Side-chain substitutions in a minibinder against a DUF5071 domain protein

The target was a DUF5071 domain-containing protein from Gammaproteobacteria.

Target sequence: MEEAQTAAPQKAGICWIQEAQWPRLLDIAEDHDLLESTWEEWRAKTEEMIEVFATRQIFIDRVEVDVEELLAWCNEKGKPVNASSRAEYVTAKMMAQKALPSAD

Starting binder sequence: SKEIYLSVADDAKYISLYAGGKMEIIRITKKGTIRFLRRLKKKVSKKNKRRIQKAINEIKAGKYKTLEELFAAFAAVVLKVLRVELSQ

In silico complex, binder last:
Amino acid sequence: MEEAQTAAPQKAGICWIQEAQWPRLLDIAEDHDLLESTWEEWRAKTEEMIEVFATRQIFIDRVEVDVEELLAWCNEKGKPVNASSRAEYVTAKMMAQKALPSAD
Amino acid sequence: SKEIYLSVADDAKYISLYAGGKMEIIRITKKGTIRFLRRLKKKVSKKNKRRIQKAINEIKAGKYKTLEELFAAFAAVVLKVLRVELSQ
């Protein structure tokens, strides 16, 4: 019975911010000086990373992140908003998505 | 937990990894990746110890031309090892 689910699932993700939220992210991020000045530049870099991982058969999901929810999560965890905390939040969000509604 | 979750930081300098019930942040540098691989090597089967040692040797030798290539190669080895170790 348990043998039917023996392969350990792997889920990979990257923070995906909608263009409309880009100014707000720059306003709250401690690493704003390191972020690309435009959303288009950031998106292009992010998509290039996804392509590099795809060459190794690692398929990265674009995990949509709401900037206000990200800020609240970081504040609760006592973390600044930066690239590493954005990645941590994405991991937490993917794990929460596994906890699907009971109808599942 | 059998589940493995990996997030790539959008600055291409960190991985957030959830595996074995623990979340870790790994800095993607030669030193950071090798340090993590050495820790992982202590906890795995003989076959996977050899796989990890090969990866350490390649990183030390400077096989990967860019940080992105190191990043993807590191992630690939870690996921391959963990998938085997956590499946049974």

Nothing was measured at the bench; all structures and effects on binding are computed predictions.

The first round combined Ser7→Ala and Asp11→Pro, and honestly, in the prediction this mutant looked like a step backward. Ser7, in the binder's first strand, had hydrogen-bonded to target Thr91 and the backbone of Ala87. Alanine still lay against target Ala87, Val90 and Thr91, but had no hydroxyl to offer them. In the loop that follows, proline gave up Asp11's contact with target Ala83. Either the missing hydroxyl or a stiffened loop could have been responsible, and the starting design remained the incumbent.

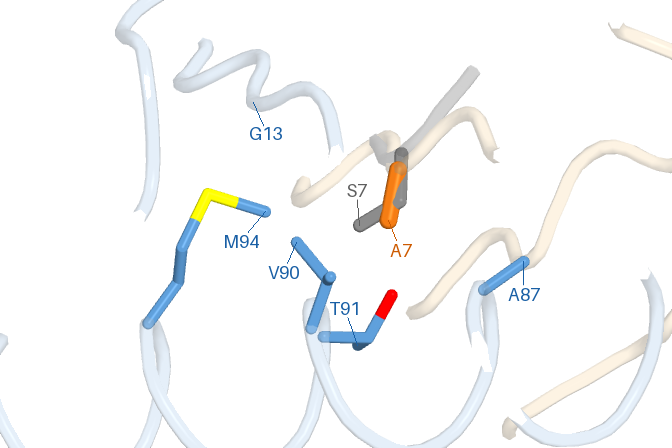
Ser7→Ala beside target Ala87, Val90 and Thr91, with the old side chain in gray, the new one in orange and the target's residues in blue. The close-ups each come from a single predicted structure, whose polar contacts are dashed; the text counts only contacts that most of the models share.

The Tyr5→Asp variant, tried next, was predicted to bind far less strongly. Tyr5, also in the first strand, had rested against target Met94, Met95, Lys11 and Lys98, and without it no reliable bound arrangement emerged. Two lysines might seem to invite a carboxylate, but methionines and lysine stems make a largely greasy surface, which a short, charged side chain presumably could not cover.

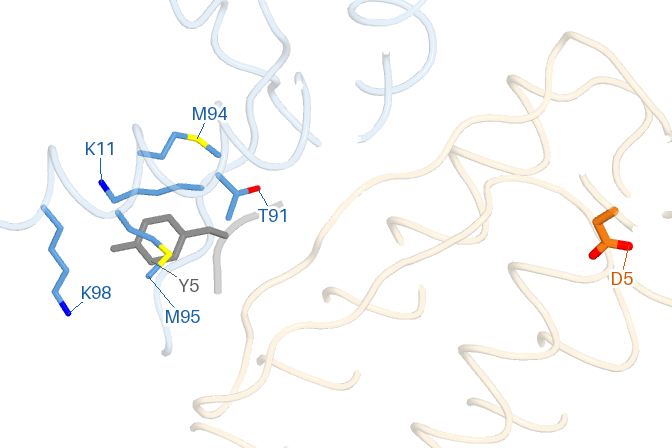
Tyr5→Asp, laid onto the earlier design's pose, with target Lys11, Met94, Met95 and Lys98.

In round three, Ile25→Tyr appeared to impair the modelled binding. This third-strand position traded packing against target Glu88 for a hydrogen bond to it. Meanwhile binder Met23 lost touch with Glu88, Tyr14 with target Ser84, and Ala12 with target Met49. I suspect the larger ring disturbed the seating of the sheet by more than an exposed hydrogen bond could repay.

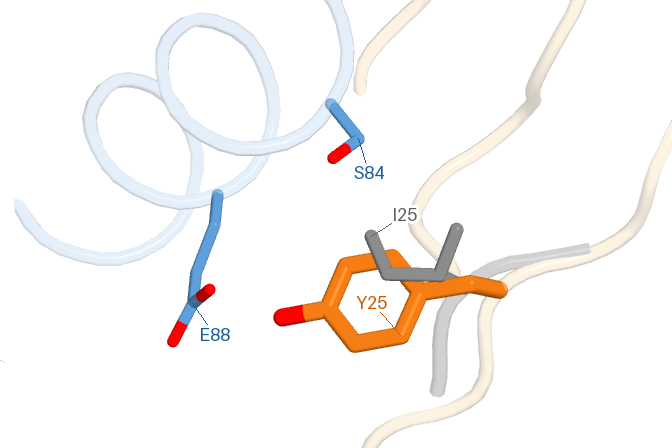
Ile25→Tyr with target Ser84 and Glu88.

With Ala72→Ile, predicted affinity stayed level with the incumbent's. Ala72, in the binder's third helix, already touched target Phe53 and Arg56. Isoleucine reached Val52 as well, but binder Glu68 let go of that same residue, so the contact seems merely to have changed hands. The alanine stayed.

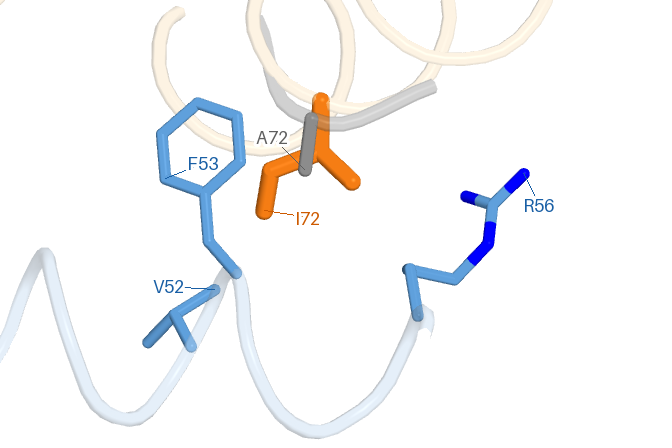
Ala72→Ile with target Val52, Phe53 and Arg56.

The variant carrying Phe71→Trp and Arg83→Lys, both in the third helix, was predicted to bind the target about as well as the incumbent. Phe71 had met target Met49 and Phe53, whereas tryptophan met only Phe53. Arg83 had just grazed the target's N-terminal stretch, where lysine now lay against Ala7 and hydrogen-bonded to Gln10. A loss and a gain may have cancelled, or neither mattered much. The pair was set aside.

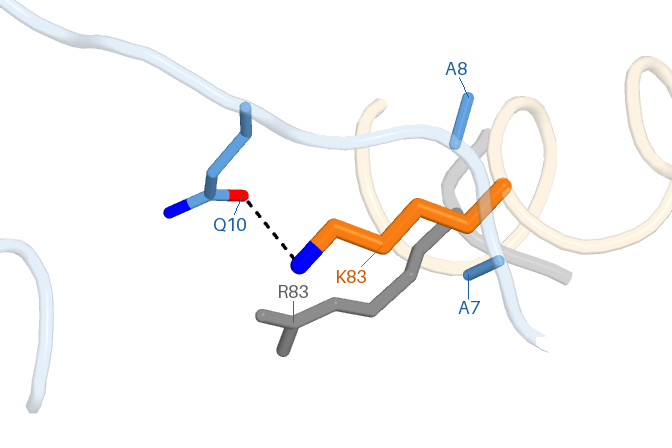
Arg83→Lys with target Ala7, Ala8 and Gln10.

Round six tried Ala72→Met, which honestly looked like a wash in the prediction. Like isoleucine, methionine added target Val52 to the existing contacts with Phe53 and Arg56, and this time binder Phe71 slipped off target Met49. The position evidently had room for branched or flexible hydrophobic side chains without rewarding either.

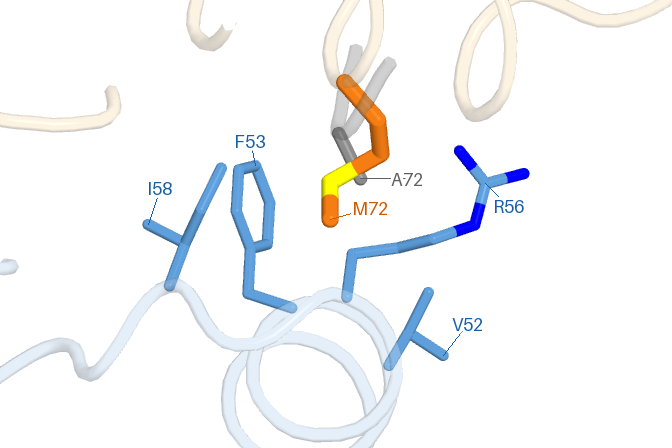
Ala72→Met with target Val52, Phe53, Arg56 and Ile58.

The variant with Leu6→Met and Ala9→Ser was predicted to bind more strongly. The contacts did not show why. Residue 6 made the same backbone hydrogen bonds to Lys11 and Gly13, pairing the binder's first strand with a strand of the target, and residue 9, in the loop, still sat against target Ala83. Neither substitution could be credited separately, and both went forward in the new incumbent.

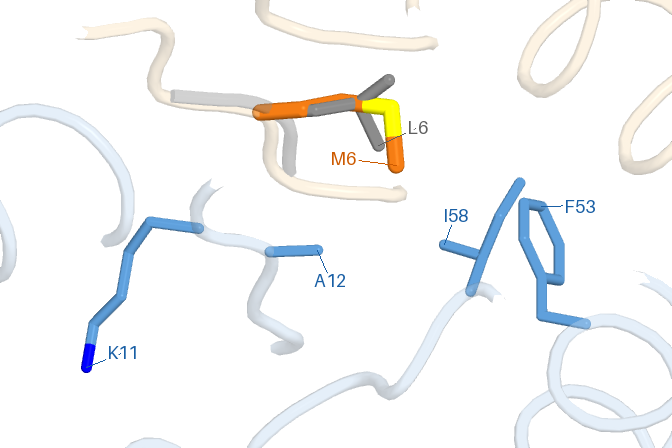
Leu6→Met with target Lys11, Ala12, Phe53 and Ile58.

Ser7→Leu together with Met23→Tyr appeared to impair predicted binding severely. Leucine gave up the serine's hydrogen bonds to target Ala87 and Thr91 and reached across to Gly13 and Ile14 on the target's strand. Tyrosine, in the third strand, kept Met23's contact with target Thr91 but lost Glu88. Binder Tyr5, Ser9 and Ala12 also shed contacts. This suggested leucine wedging into a narrow space between target strand and helix, though the tyrosine may have contributed.

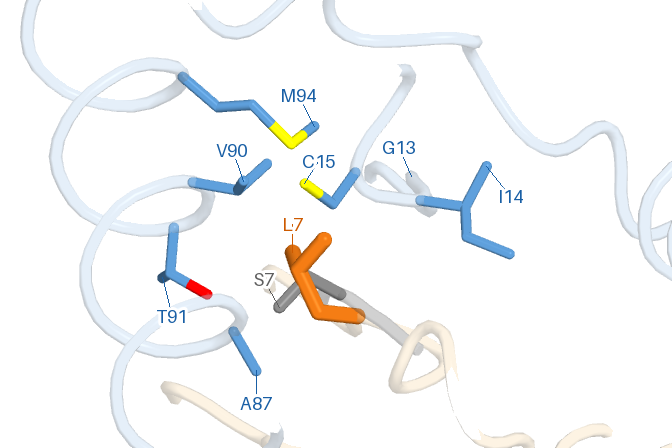
Ser7→Leu with target Gly13, Ile14, Ala87, Val90 and Thr91.

In round nine, the Ala76→Val variant's computed affinity stayed level with the incumbent's. Valine kept alanine's contact with target Arg56 and extended to Ile58, while the neighbouring binder Ala75 came away from target Phe53. Again, a bigger side chain on the third helix seemed only to redistribute the packing, and it was not kept.

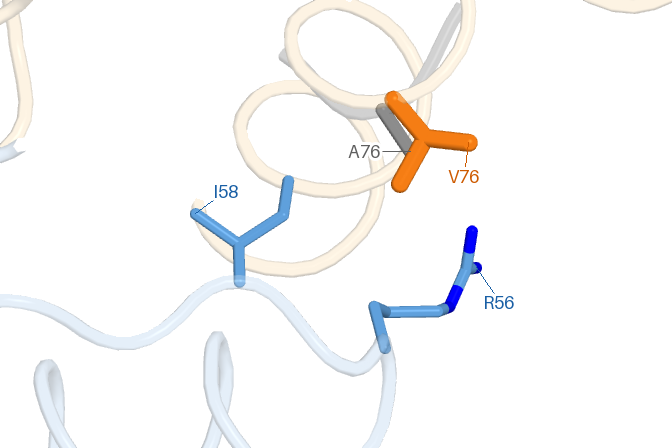
Ala76→Val with target Arg56 and Ile58.

A variant pairing the reversion Met6→Leu with Asp10→Glu was predicted to bind the target about as well as the incumbent. The strand pairing at residue 6 was unchanged. In the loop, glutamate did what aspartate had done, lying against target Trp42 and forming a salt bridge with Arg86. The site apparently accepted an acid of either length, and methionine was not indispensable at position 6 in this combination. The incumbent kept Met6 and Asp10.

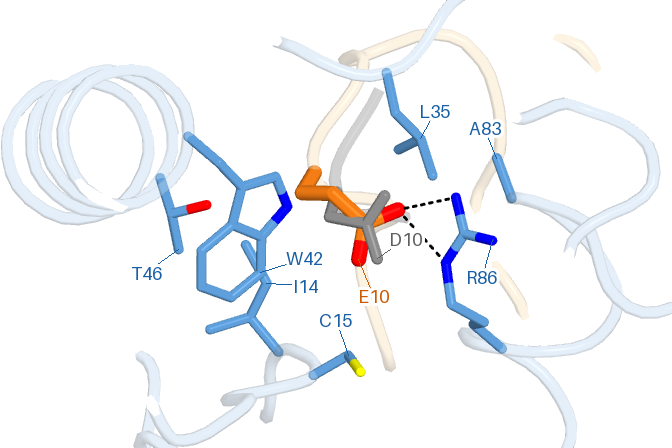
Asp10→Glu with target Leu35, Trp42, Ala83 and Arg86.

The Glu68→Asp mutant of round eleven looked, in the prediction, like a wash. In the incumbent this third-helix glutamate only brushed target Val52, and aspartate did the same. With the charge preserved and so little contact at stake, shortening the side chain presumably changed little that the target could feel.

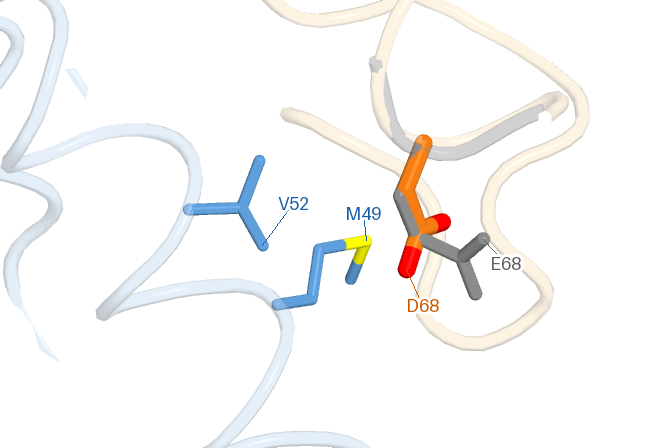
Glu68→Asp with target Met49 and Val52.

The variant with Asp10→Tyr and Tyr14→Trp was predicted to bind far less strongly. Tyrosine at position 10 left target Trp42 and Arg86 for Lys45 and Met49, and the salt bridge was gone. Tryptophan, in the second strand, made only glancing contact with target Ala83 and Ser84, where Tyr14 had sat firmly against Ser84. Binder Ser9 and Asp11 also lost target Ala83. Losing the charge pair was a plausible cause, but either ring could have displaced the loop.

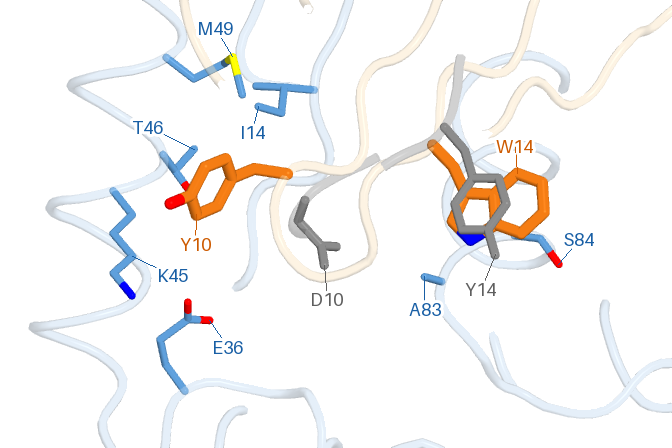
Asp10→Tyr and Tyr14→Trp with target Lys45, Met49, Ala83 and Ser84.

Met6→Phe with Asp10→Leu appeared to impair the modelled binding. Phenylalanine kept the strand pairing and added packing against target Ala12 and Phe53. Leucine nestled among target Cys15, Trp22, Leu35, Trp42 and Arg86, but could form no salt bridge, and binder Tyr14 came off target Ser84. Both new side chains touched more of the target to no benefit. Perhaps Arg86 needed its counter-charge, or the ring crowded the paired strands.

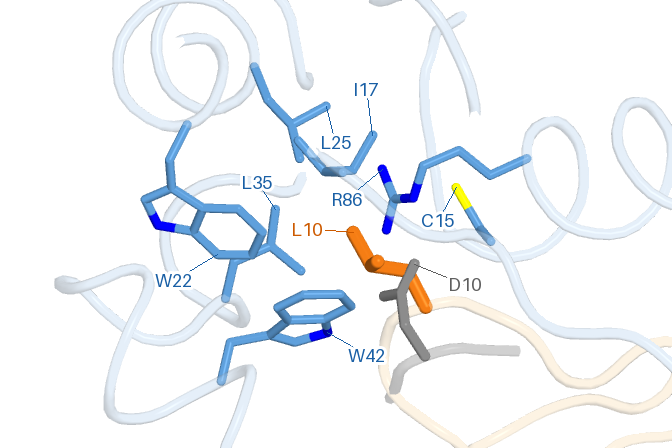
Asp10→Leu with target Cys15, Trp22, Leu35, Trp42 and Arg86.

Round fourteen tested Ser7→Ala alone, and the variant's predicted affinity stayed level with the incumbent's. The hydrogen bonds to target Ala87 and Thr91 disappeared, while packing against Ala87 and Val90 survived. The hydroxyl therefore seemed dispensable so long as the residue stayed small. That cast suspicion on the proline in the first round, although the binder had since changed at positions 6 and 9. Serine was retained.

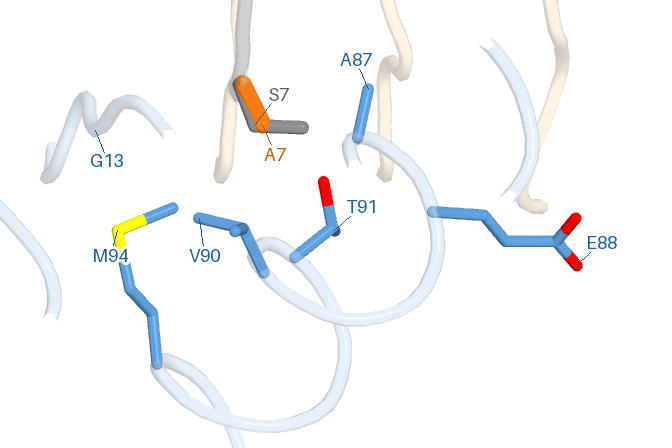
Ser7→Ala with target Gly13, Ala87, Val90 and Thr91.

The variant carrying Met6→Trp and Tyr14→Gln was predicted to bind the target worse. Tryptophan preserved the backbone pairing, hydrogen-bonded to target Gln10 and lay against Ala12, Ile58 and Ile60, while glutamine kept the tyrosine's contact with target Ser84. The third helix, however, lost ground: binder Phe71, Ala75 and Leu79 parted from target Met49, Phe53 and Ile58, respectively. The indole may have pushed that helix aside, though a cost from removing Tyr14 could not be excluded.

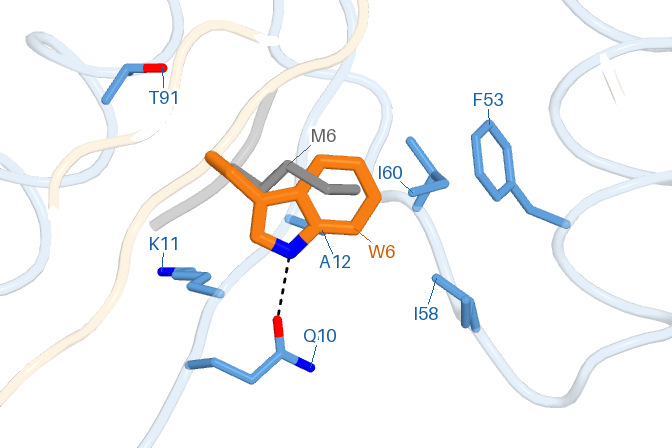
Met6→Trp with target Gln10, Ala12, Ile58 and Ile60.

Next came Tyr5→Leu with Lys80→Arg, and honestly, the prediction made it look like a wash. Leucine still covered target Met94, Met95 and Lys98, though it missed Lys11, and the backbone bonds from binder Ile4 and Met6 to Lys11 lapsed. Lys80, in the third helix, had hardly touched the target, and arginine found no lasting partner. Set beside the aspartate result, this suggested that position 5 needed hydrophobic bulk more than an aromatic ring. Neither substitution was kept.

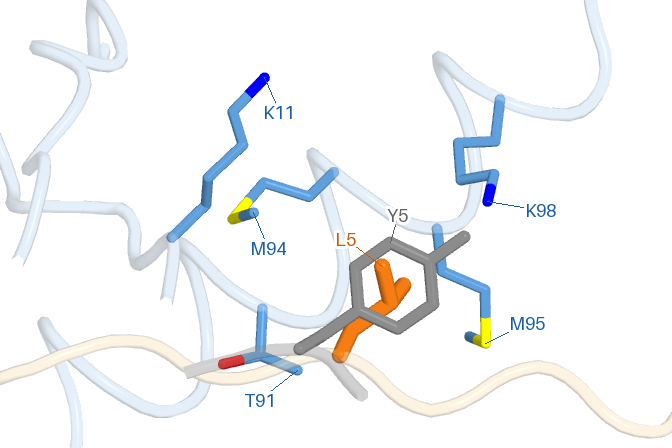
Tyr5→Leu with target Lys11, Met94, Met95 and Lys98.

The Phe71→Ala variant of round seventeen was predicted to bind more strongly. Alanine retained the contact with target Phe53 and gave up Met49, which binder Glu68 now picked up. Farther off, binder Asp10 gained a hydrogen bond to target Trp42 and Tyr14 reached target Ala83, while Asp11, Met23 and Ala75 lost contacts. Removing the ring may have let the binder settle differently. Simple crowding was an incomplete explanation, since tryptophan here, paired with Arg83→Lys, had carried no apparent penalty. This variant became the incumbent.

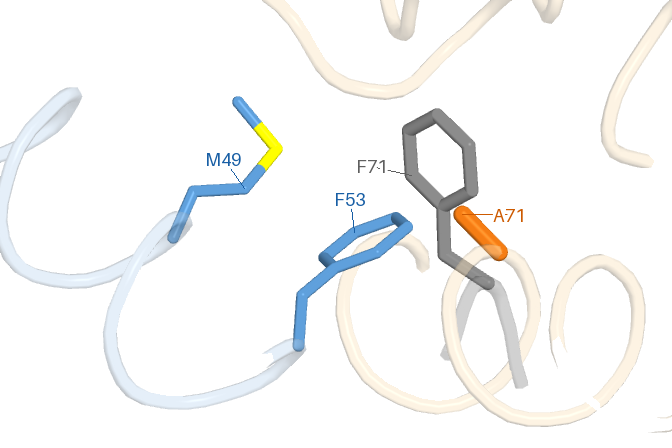
Phe71→Ala with target Met49 and Phe53.

Ser7→His appeared to impair predicted binding severely. Histidine still touched target Ala87 and Val90 and extended to Ile14, but made none of the serine's hydrogen bonds. Downstream, binder Val8 lost target Ile14, Ser9 lost Ala83, and Asp10 lost its salt bridge to Arg86. Since alanine had done without the hydrogen bonds, size was the likelier problem, in keeping with the earlier variant that had leucine here.

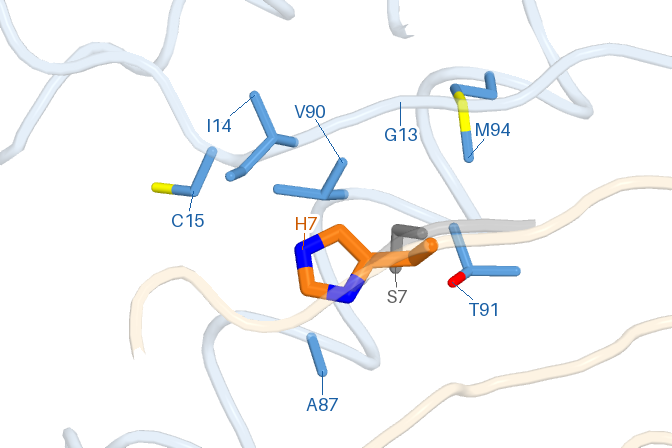
Ser7→His with target Ile14, Ala87, Val90 and Thr91.

With Ala75→Tyr, predicted affinity stayed level with the incumbent's. Alanine, in the third helix, had only skimmed target Phe53 and Ile58, whereas tyrosine lay against Ile58 and hydrogen-bonded to Gln10. In exchange, binder Leu79 lost Ile58 and Ala76 lost target Arg56. The new contacts seemed to come at their neighbours' expense, and the incumbent stood.

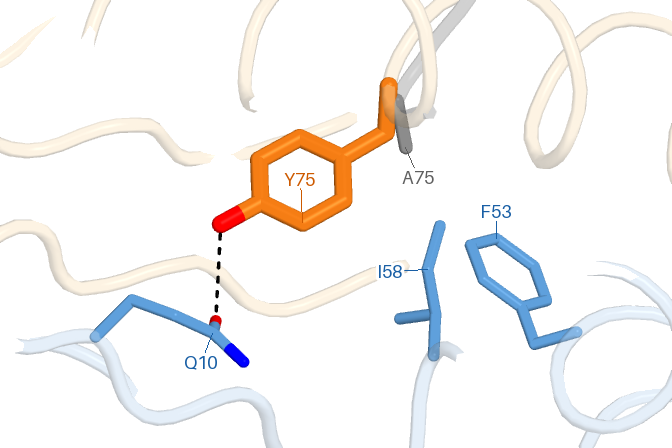
Ala75→Tyr with target Gln10, Phe53 and Ile58.

The best design overall was the one from round seventeen, carrying Leu6→Met, Ala9→Ser and Phe71→Ala. It was predicted to bind far better than the starting design, with a confidently modelled interface.

Final binder sequence: SKEIYMSVSDDAKYISLYAGGKMEIIRITKKGTIRFLRRLKKKVSKKNKRRIQKAINEIKAGKYKTLEELAAAFAAVVLKVLRVELSQ

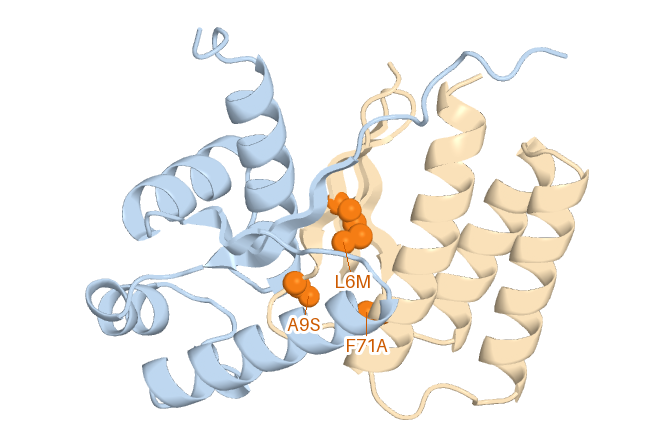
The whole final complex, with the target in pale blue, the binder in pale orange and the side chains that differ from the start as orange spheres.

What the predictions favored against this target was a binder strand, residues 4 to 8, paired through its backbone with target Pro9, Lys11 and Gly13. Position 5 needed a sizeable hydrophobic side chain, tyrosine or leucine, over target Met94 and Met95, and did not tolerate aspartate. Position 7 needed to be small, serine or alanine, against target Ala87 and Val90. Methionine or leucine suited position 6, and an acid suited position 10, beside target Trp42 and Arg86. Variants with aromatics at 6, or leucine or tyrosine at 10, fared worse, though each carried a second substitution. Serine at 9 arrived with Met6 and was never tested alone.

Around that strand, the favored design kept Val8 against target Ile14, Met49 and Phe53, Tyr14 against Ser84, and Ile25, in preference to tyrosine, against Glu88. On the third helix, facing target Phe53, Arg56 and Ile58, the predictions favored alanine at 71 and were indifferent to the larger residues tried at 72, 75 and 76. Above all, they argued against bulk at position 7, and against enlarging a side chain for new contacts that cost its neighbours theirs.